User: The target is a TIGR02391 family protein from Streptomyces: MAGEDMARNEVHRGLGILADMDEWAARLVPDAPTLPADQFHPWVWEPAAPLWGAEARQDAVLAAARTVNRRLQQKLGRHDIGETDLCMQAFDMKEPVAGKPRLRFDGDRNTPTWRARQEGAKYLAAGAFLALRNVAAHEDEVTWTEQEALEHLATLSVLARWIEQCTVERAT

The starting design is a 67-residue minibinder: SLADIFTKSQLKAFIEEAERQIAETHRQLAALGFQANEELDAALVKNVKIRYYSRKALEEVEEAERQ

Modelled complex:
Amino acid sequence: MAGEDMARNEVHRGLGILADMDEWAARLVPDAPTLPADQFHPWVWEPAAPLWGAEARQDAVLAAARTVNRRLQQKLGRHDIGETDLCMQAFDMKEPVAGKPRLRFDGDRNTPTWRARQEGAKYLAAGAFLALRNVAAHEDEVTWTEQEALEHLATLSVLARWIEQCTVERAT
Amino acid sequence: SLADIFTKSQLKAFIEEAERQIAETHRQLAALGFQANEELDAALVKNVKIRYYSRKALEEVEEAERQ
Repeated sequence: MAGEDMARNEVHRGLGILADMDEWAARLVPDAPTLPADQFHPWVWEPAAPLWGAEARQDAVLAAARTVNRRLQQKLGRHDIGETDLCMQAFDMKEPVAGKPRLRFDGDRNTPTWRARQEGAKYLAAGAFLALRNVAAHEDEVTWTEQEALEHLATLSVLARWIEQCTVERAT
Repeated sequence: SLADIFTKSQLKAFIEEAERQIAETHRQLAALGFQANEELDAALVKNVKIRYYSRKALEEVEEAERQ
């Protein structure tokens, strides 16, 4: 009895292992698109990768945020402020003044579409840094799943692409 | 494997030291907000990797002790 049950269990484990050799799962369940993290914007993935590989997911997200902020500061030549405050100034639709250069999307600035891009980028970028600031300060105990951490990296990747594609407009 | 090289006691000591260094690095990074610092970022990566691999090796040692 016990010997037969043991041998049968060993066979079932072997079959389970073979069934779990799942080149099949990719063929049989095609459904949702995947998001390869190594195709995130380089400002995001390069600092995140070594921490992600060591399962430090919150640290990976915060490292990416630090790099995006540094690149924003470098692009604007602004090292006096950063993060939320710099995002609010950078995407503001007001004309640049001395010491306050602007990021500008391409397109016709007299259209509602262009204005929505500027305002949308302003609030999303500023809000992302504000929310992540609380995580960095440990004021909220945040336990992100892997999926939630990827969503934060993806958001930072979108912001990085927006910042990179904008031109810088300076006072004359 | 690190489990073949280091004792259980050594692995625990590596984890404890890495955790102290990570906490100190978190504190310094928090004081800078999101200002990047290459030395602090490198220290974080180093100690997170030490913690990760030491924990994995410790799990191997503890699993072997249960067998």

How does it sit on the target?

Expert: The model cannot place it with confidence. All structures and outcomes here come from computation, with effects judged by interface scores rather than measured in experiments.

User: The first trial is A36->S, in a binder loop. What happens?

Expert: The score is essentially unchanged, so the start remains the running best. Neither version has a reliable placement from which to read contacts.

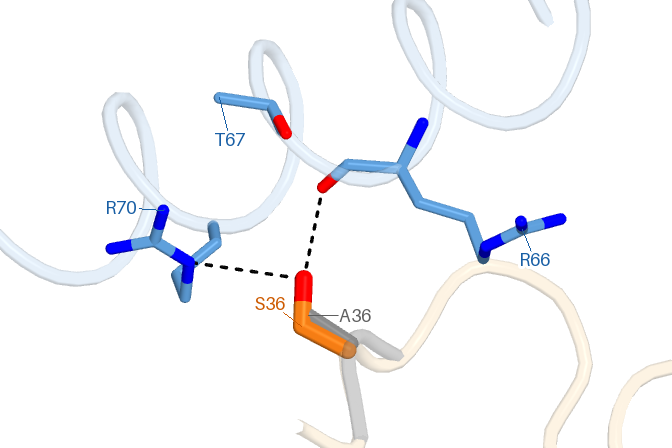
A36->S near target R66, T67 and R70, with the old side chain gray, the new one orange and target residues blue. Each close-up shows one of several predicted models, with close polar atoms joined by dashes; only those that persist from model to model count as bonds in the text.

User: What about H26->R/V48->N, in the binder's first and second helices respectively?

Expert: That is a large predicted gain, and both edits carry forward. The binder now has a defined position: its R26 forms salt bridges with target D59 and E141, while its N48 rests against target L51 and A56 and hydrogen-bonds to D59. Both plausibly suit this acidic patch, but their contributions cannot be separated.

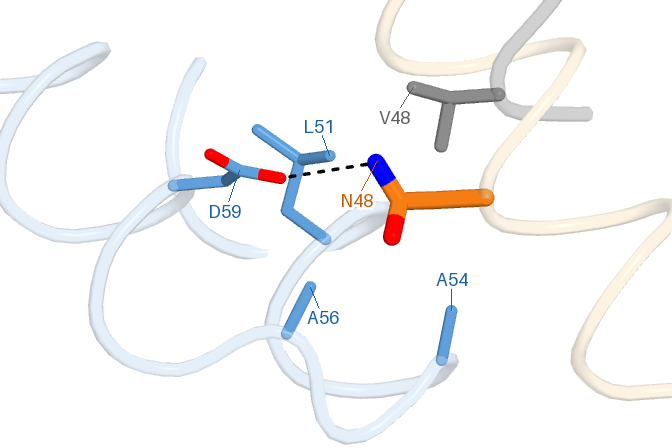
V48->N with target L51, A54, A56 and D59.

User: And L29->M, in the first helix?

Expert: It is expected to hurt, so leucine stays. Both side chains lie against target R66, and the contacts do not explain the difference.

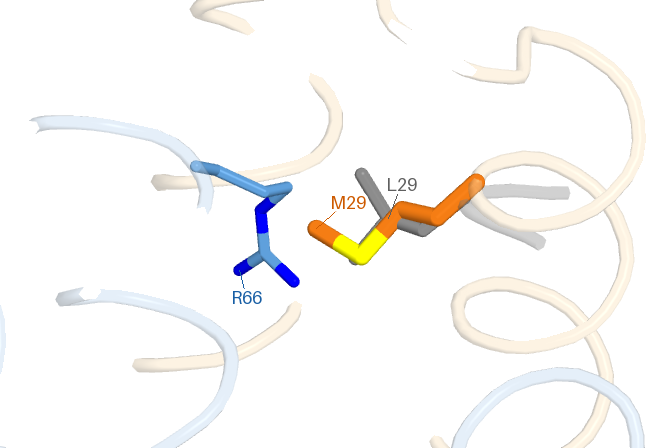
L29->M beside target R66.

User: How does L29->A/G33->S fare?

Expert: It is far less likely to bind, by the model, and has no dependable placement. In the running best, binder L29 touches target R66, and the backbone of binder loop residue G33 hydrogen-bonds to target R133. Alanine may offer too little surface, or serine may restrict the loop.

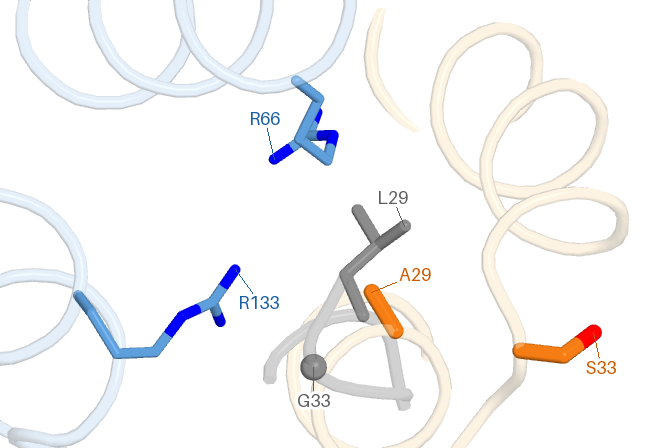
L29->A/G33->S laid onto the earlier pose, with target R66 and R133.

User: What does F34->L do in that loop?

Expert: It is expected to help, and it joins the running best. Phenylalanine lies along target D80, I81, G82 and E83, with a backbone hydrogen bond to N69. Leucine nestles among target A65, R66, E83, F129, L132 and R133, its backbone bonding to both N69 and E83. Binder A36 also gains contact with target R66. The smaller, branched side chain seems to fit a partly hydrophobic pocket that the ring does not enter.

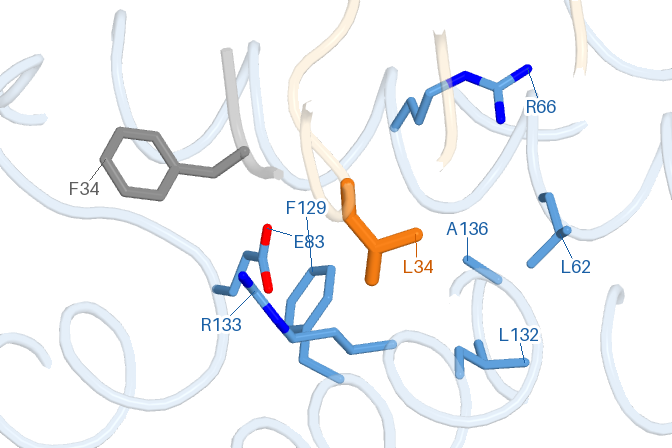
F34->L with target R66, E83, F129, L132 and R133.

User: What comes of L29->Y/Q35->V?

Expert: A large predicted loss, so neither edit is kept. Tyrosine still meets target R66. In the binder's loop, Q35 only grazes target R66, N69 and E83, and valine grazes R66 and E83. Binder A30 even gains contact with target A137, so the contacts leave the loss unexplained.

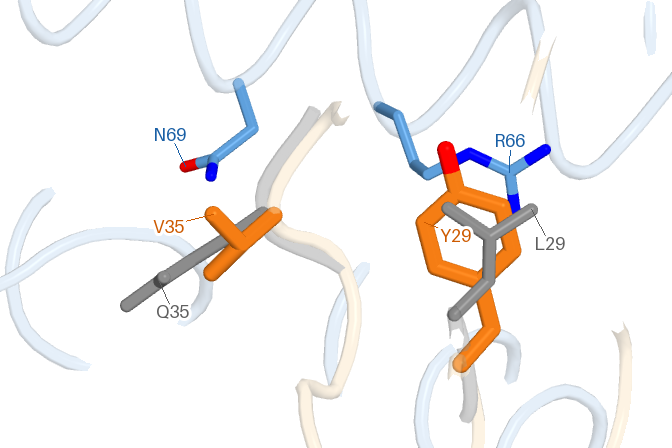
L29->Y/Q35->V with target R66 and N69.

User: And R26->D/D41->N, one edit in each of those helices?

Expert: This is expected to be a much weaker binder, and its position becomes uncertain. In the running best, binder R26 pairs with target D59, and binder D41 with target R66. Aspartate at 26 would face a like charge, and neutral asparagine at 41 cannot form a salt bridge. Either could be responsible.

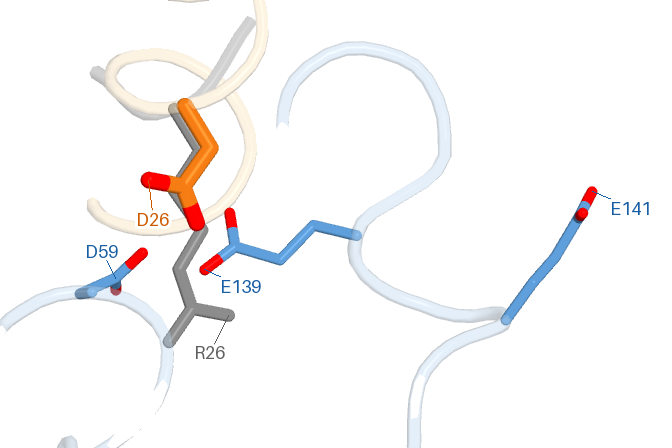
R26->D with target D59, E139 and E141.

User: What about L34->E?

Expert: It is far inferior by the score. Glutamate leaves leucine's pocket to touch target G82 and E83, hydrogen-bonding to the G82 backbone. The binder shifts, its G33 bonding to target R133 and its A36 losing target R66. A negative charge probably suits neither the pocket nor the nearby target E83 and D85.

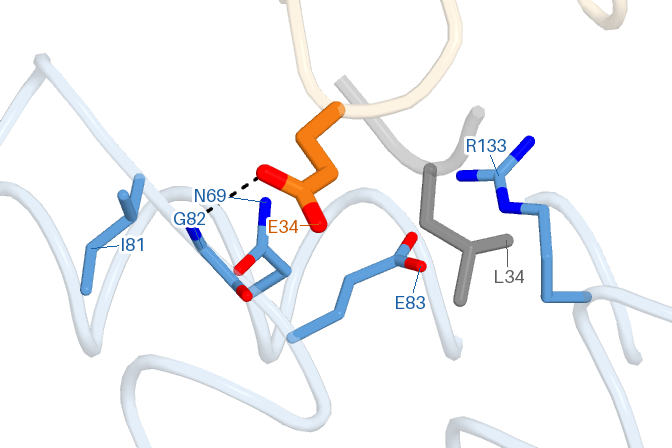
L34->E, the old binder laid onto the new pose, with target N69, G82, E83 and R133.

User: How about G33->Q?

Expert: It is expected to hurt badly, and the model no longer settles on a placement. Glycine only brushes target E83, R133 and A136, so its value may lie in its small size or the backbone turn it allows.

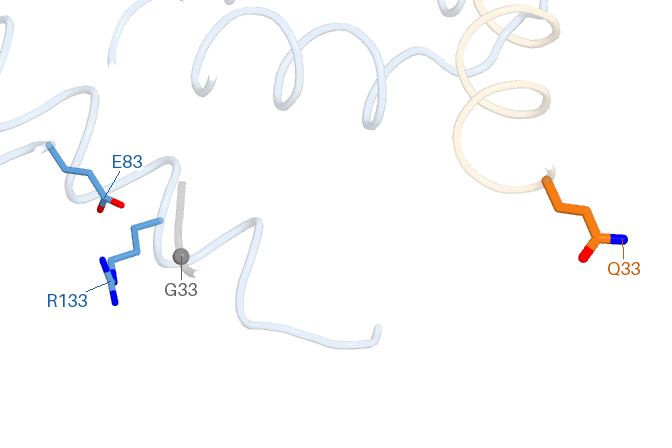
G33->Q laid onto the earlier pose, with target E83 and R133.

User: What happens with L34->Y/D41->S?

Expert: The pair gives a large predicted loss and cannot be placed reliably. It removes both the pocket-filling leucine and the aspartate that pairs with target R66, so this trial cannot divide the blame.

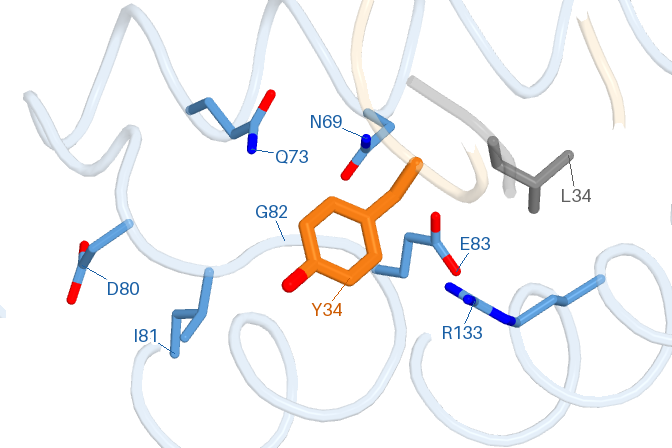
L34->Y laid onto the earlier pose, with target N69, D80, I81, G82 and E83.

User: And L44->K, in the second helix?

Expert: By the model, binding becomes far less likely, with no clear placement. Binder L44 lies against target D59, so lysine might seem a natural partner. Perhaps leucine's packing matters more, with binder R26 already meeting that charge.

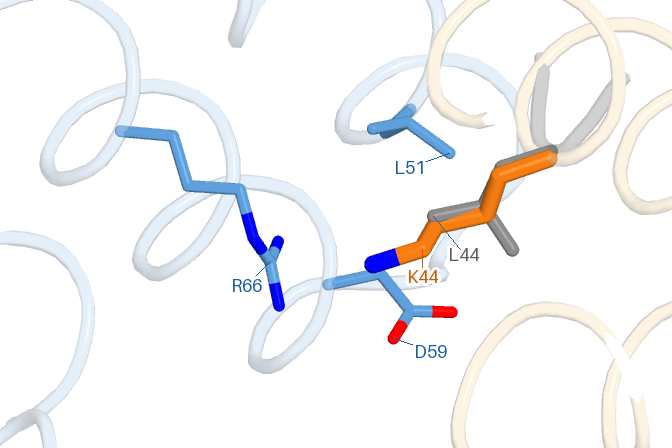
L44->K with target L51, D59 and R66.

User: What does A36->K do?

Expert: It scores about level, and alanine stays. Lysine keeps alanine's contacts with target R66 and R70 and adds a hydrogen bond to T67. Placing a positive charge beside arginines may offset that bond.

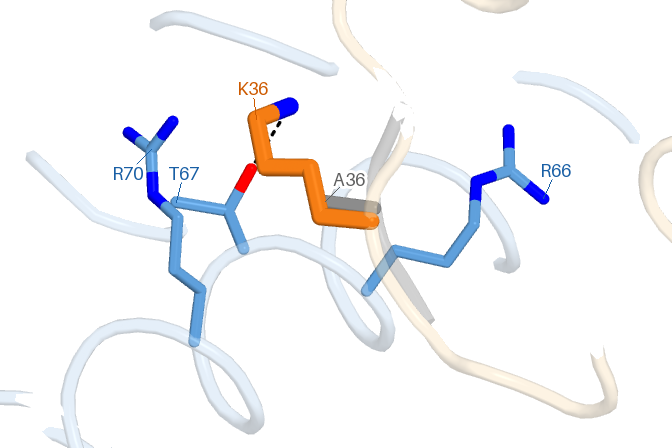
A36->K with target R66, T67 and R70.

User: And A36->S/Y53->K?

Expert: No real change is predicted, so the running best stands. Serine touches target R66 and R70 as alanine does. At binder position 53, in the second helix, neither residue makes lasting contact with the target.

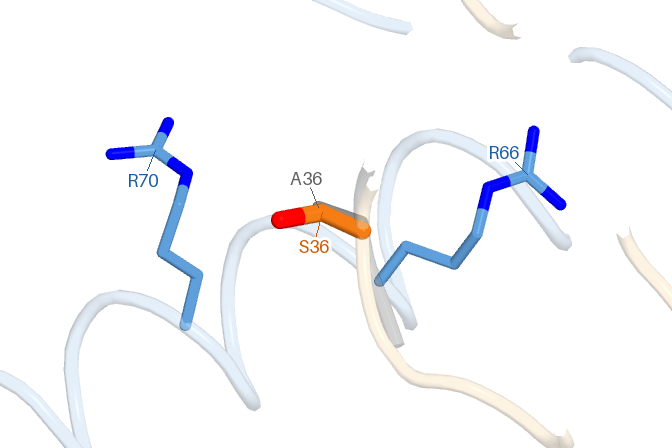
A36->S with target R66 and R70.

User: What about L34->Y alone?

Expert: It is expected to be a far weaker binder, even with binder D41 intact. Tyrosine lies outside leucine's pocket, along target D80 through E83, and hydrogen-bonds to the D80 backbone. Binder G33 gains a backbone bond to target R133, while binder A36 loses target R66. This resembles the phenylalanine arrangement, suggesting again that rings fit the pocket poorly.

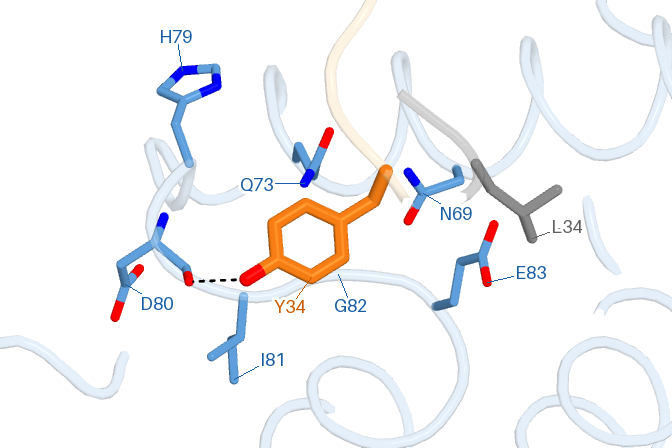
L34->Y, the old binder laid onto the new pose, with target N69, D80, I81, G82 and E83.

User: And Y53->K alone?

Expert: It is superior by the score and becomes the running best. Neither side chain consistently touches the target, so the contacts explain neither this gain nor its absence alongside A36->S.

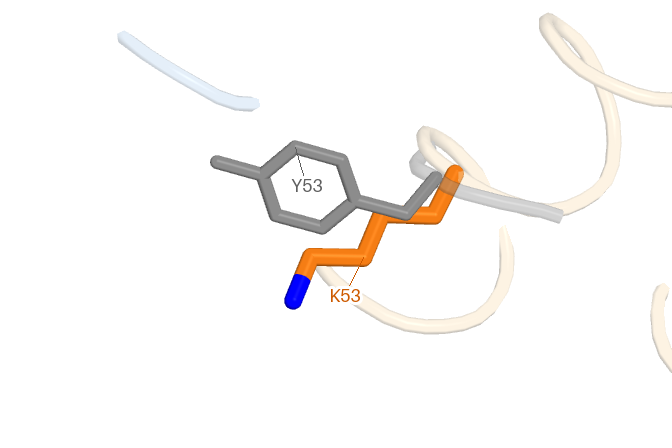
Y53->K, with no target residue close enough to draw.

User: How does R26->V/A36->Y fare?

Expert: The predicted loss is large. Valine gives up arginine's salt bridges to target D59 and E141 and merely touches E139. Tyrosine keeps target R70 but loses R66, and binder N48 loses its hydrogen bond to target D59. The missing charge is a plausible cause, though neither edit is isolated.

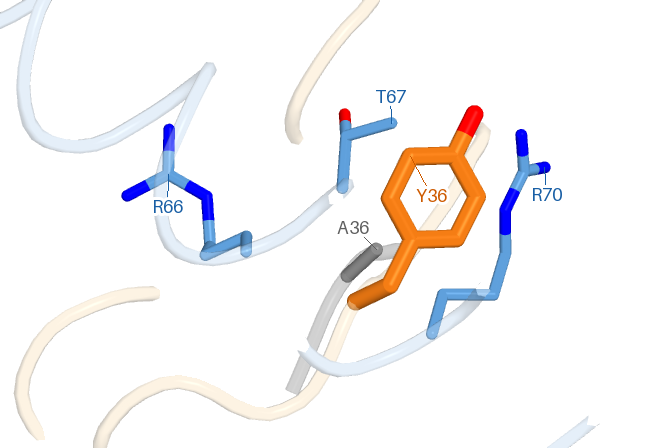
A36->Y with target R66, T67 and R70.

User: What about R26->K?

Expert: It is expected to hurt, so arginine stays. Lysine forms salt bridges with target D59 and E139 instead of D59 and E141, and binder N48 again loses its bond to target D59. Charge alone seems insufficient; arginine's longer reach and broad, flat tip may better support this network.

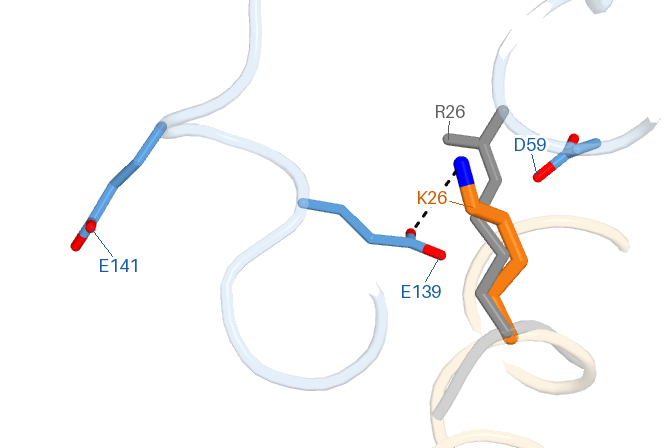
R26->K with target D59, E139 and E141.

User: Which design is best overall?

Expert: The one carrying H26->R/F34->L/V48->N/Y53->K: SLADIFTKSQLKAFIEEAERQIAETRRQLAALGLQANEELDAALVKNNKIRYKSRKALEEVEEAERQ

It is expected to be a much stronger binder than the start, and its interface is modelled with confidence.

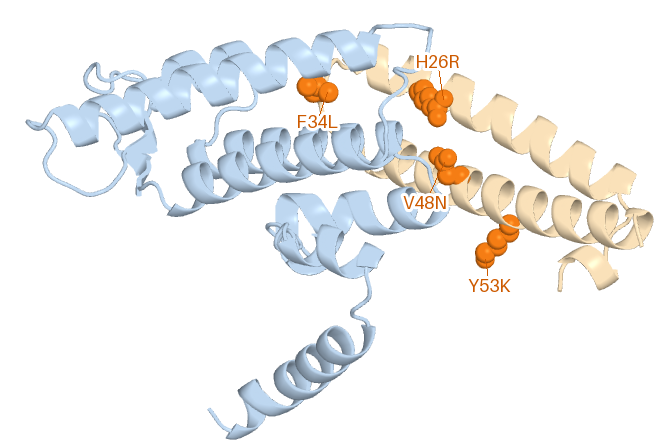
The final complex, with the target pale blue, the binder pale orange and side chains that differ from the start as orange spheres.

User: What does this target want from a binder?

Expert: The predictions favor arginine at binder position 26, bridging target D59 and E141, together with asparagine at 48, hydrogen-bonding to the same D59, though asparagine's own contribution is never isolated. In the binder's loop, they favor a compact hydrophobic leucine at 34 for the pocket by target F129 and L132, preceded by glycine at 33.

Target R66 is met by binder L29, which outscores methionine, and by the negative charge of binder D41, which is only ever edited alongside another position. Along the binder's second helix, L44 lies against target D59, V45 against target P50 and L51, and Y52 against target A54 and E55; no trial tests binder V45 or Y52. Binder position 36 tolerates lysine, and lysine at 53 is favored for reasons the contacts do not show.

On the binder, the predictions argue against aromatic or acidic residues at 34, a long side chain at 33, lysine at 44, and replacing R26, even with another positive residue.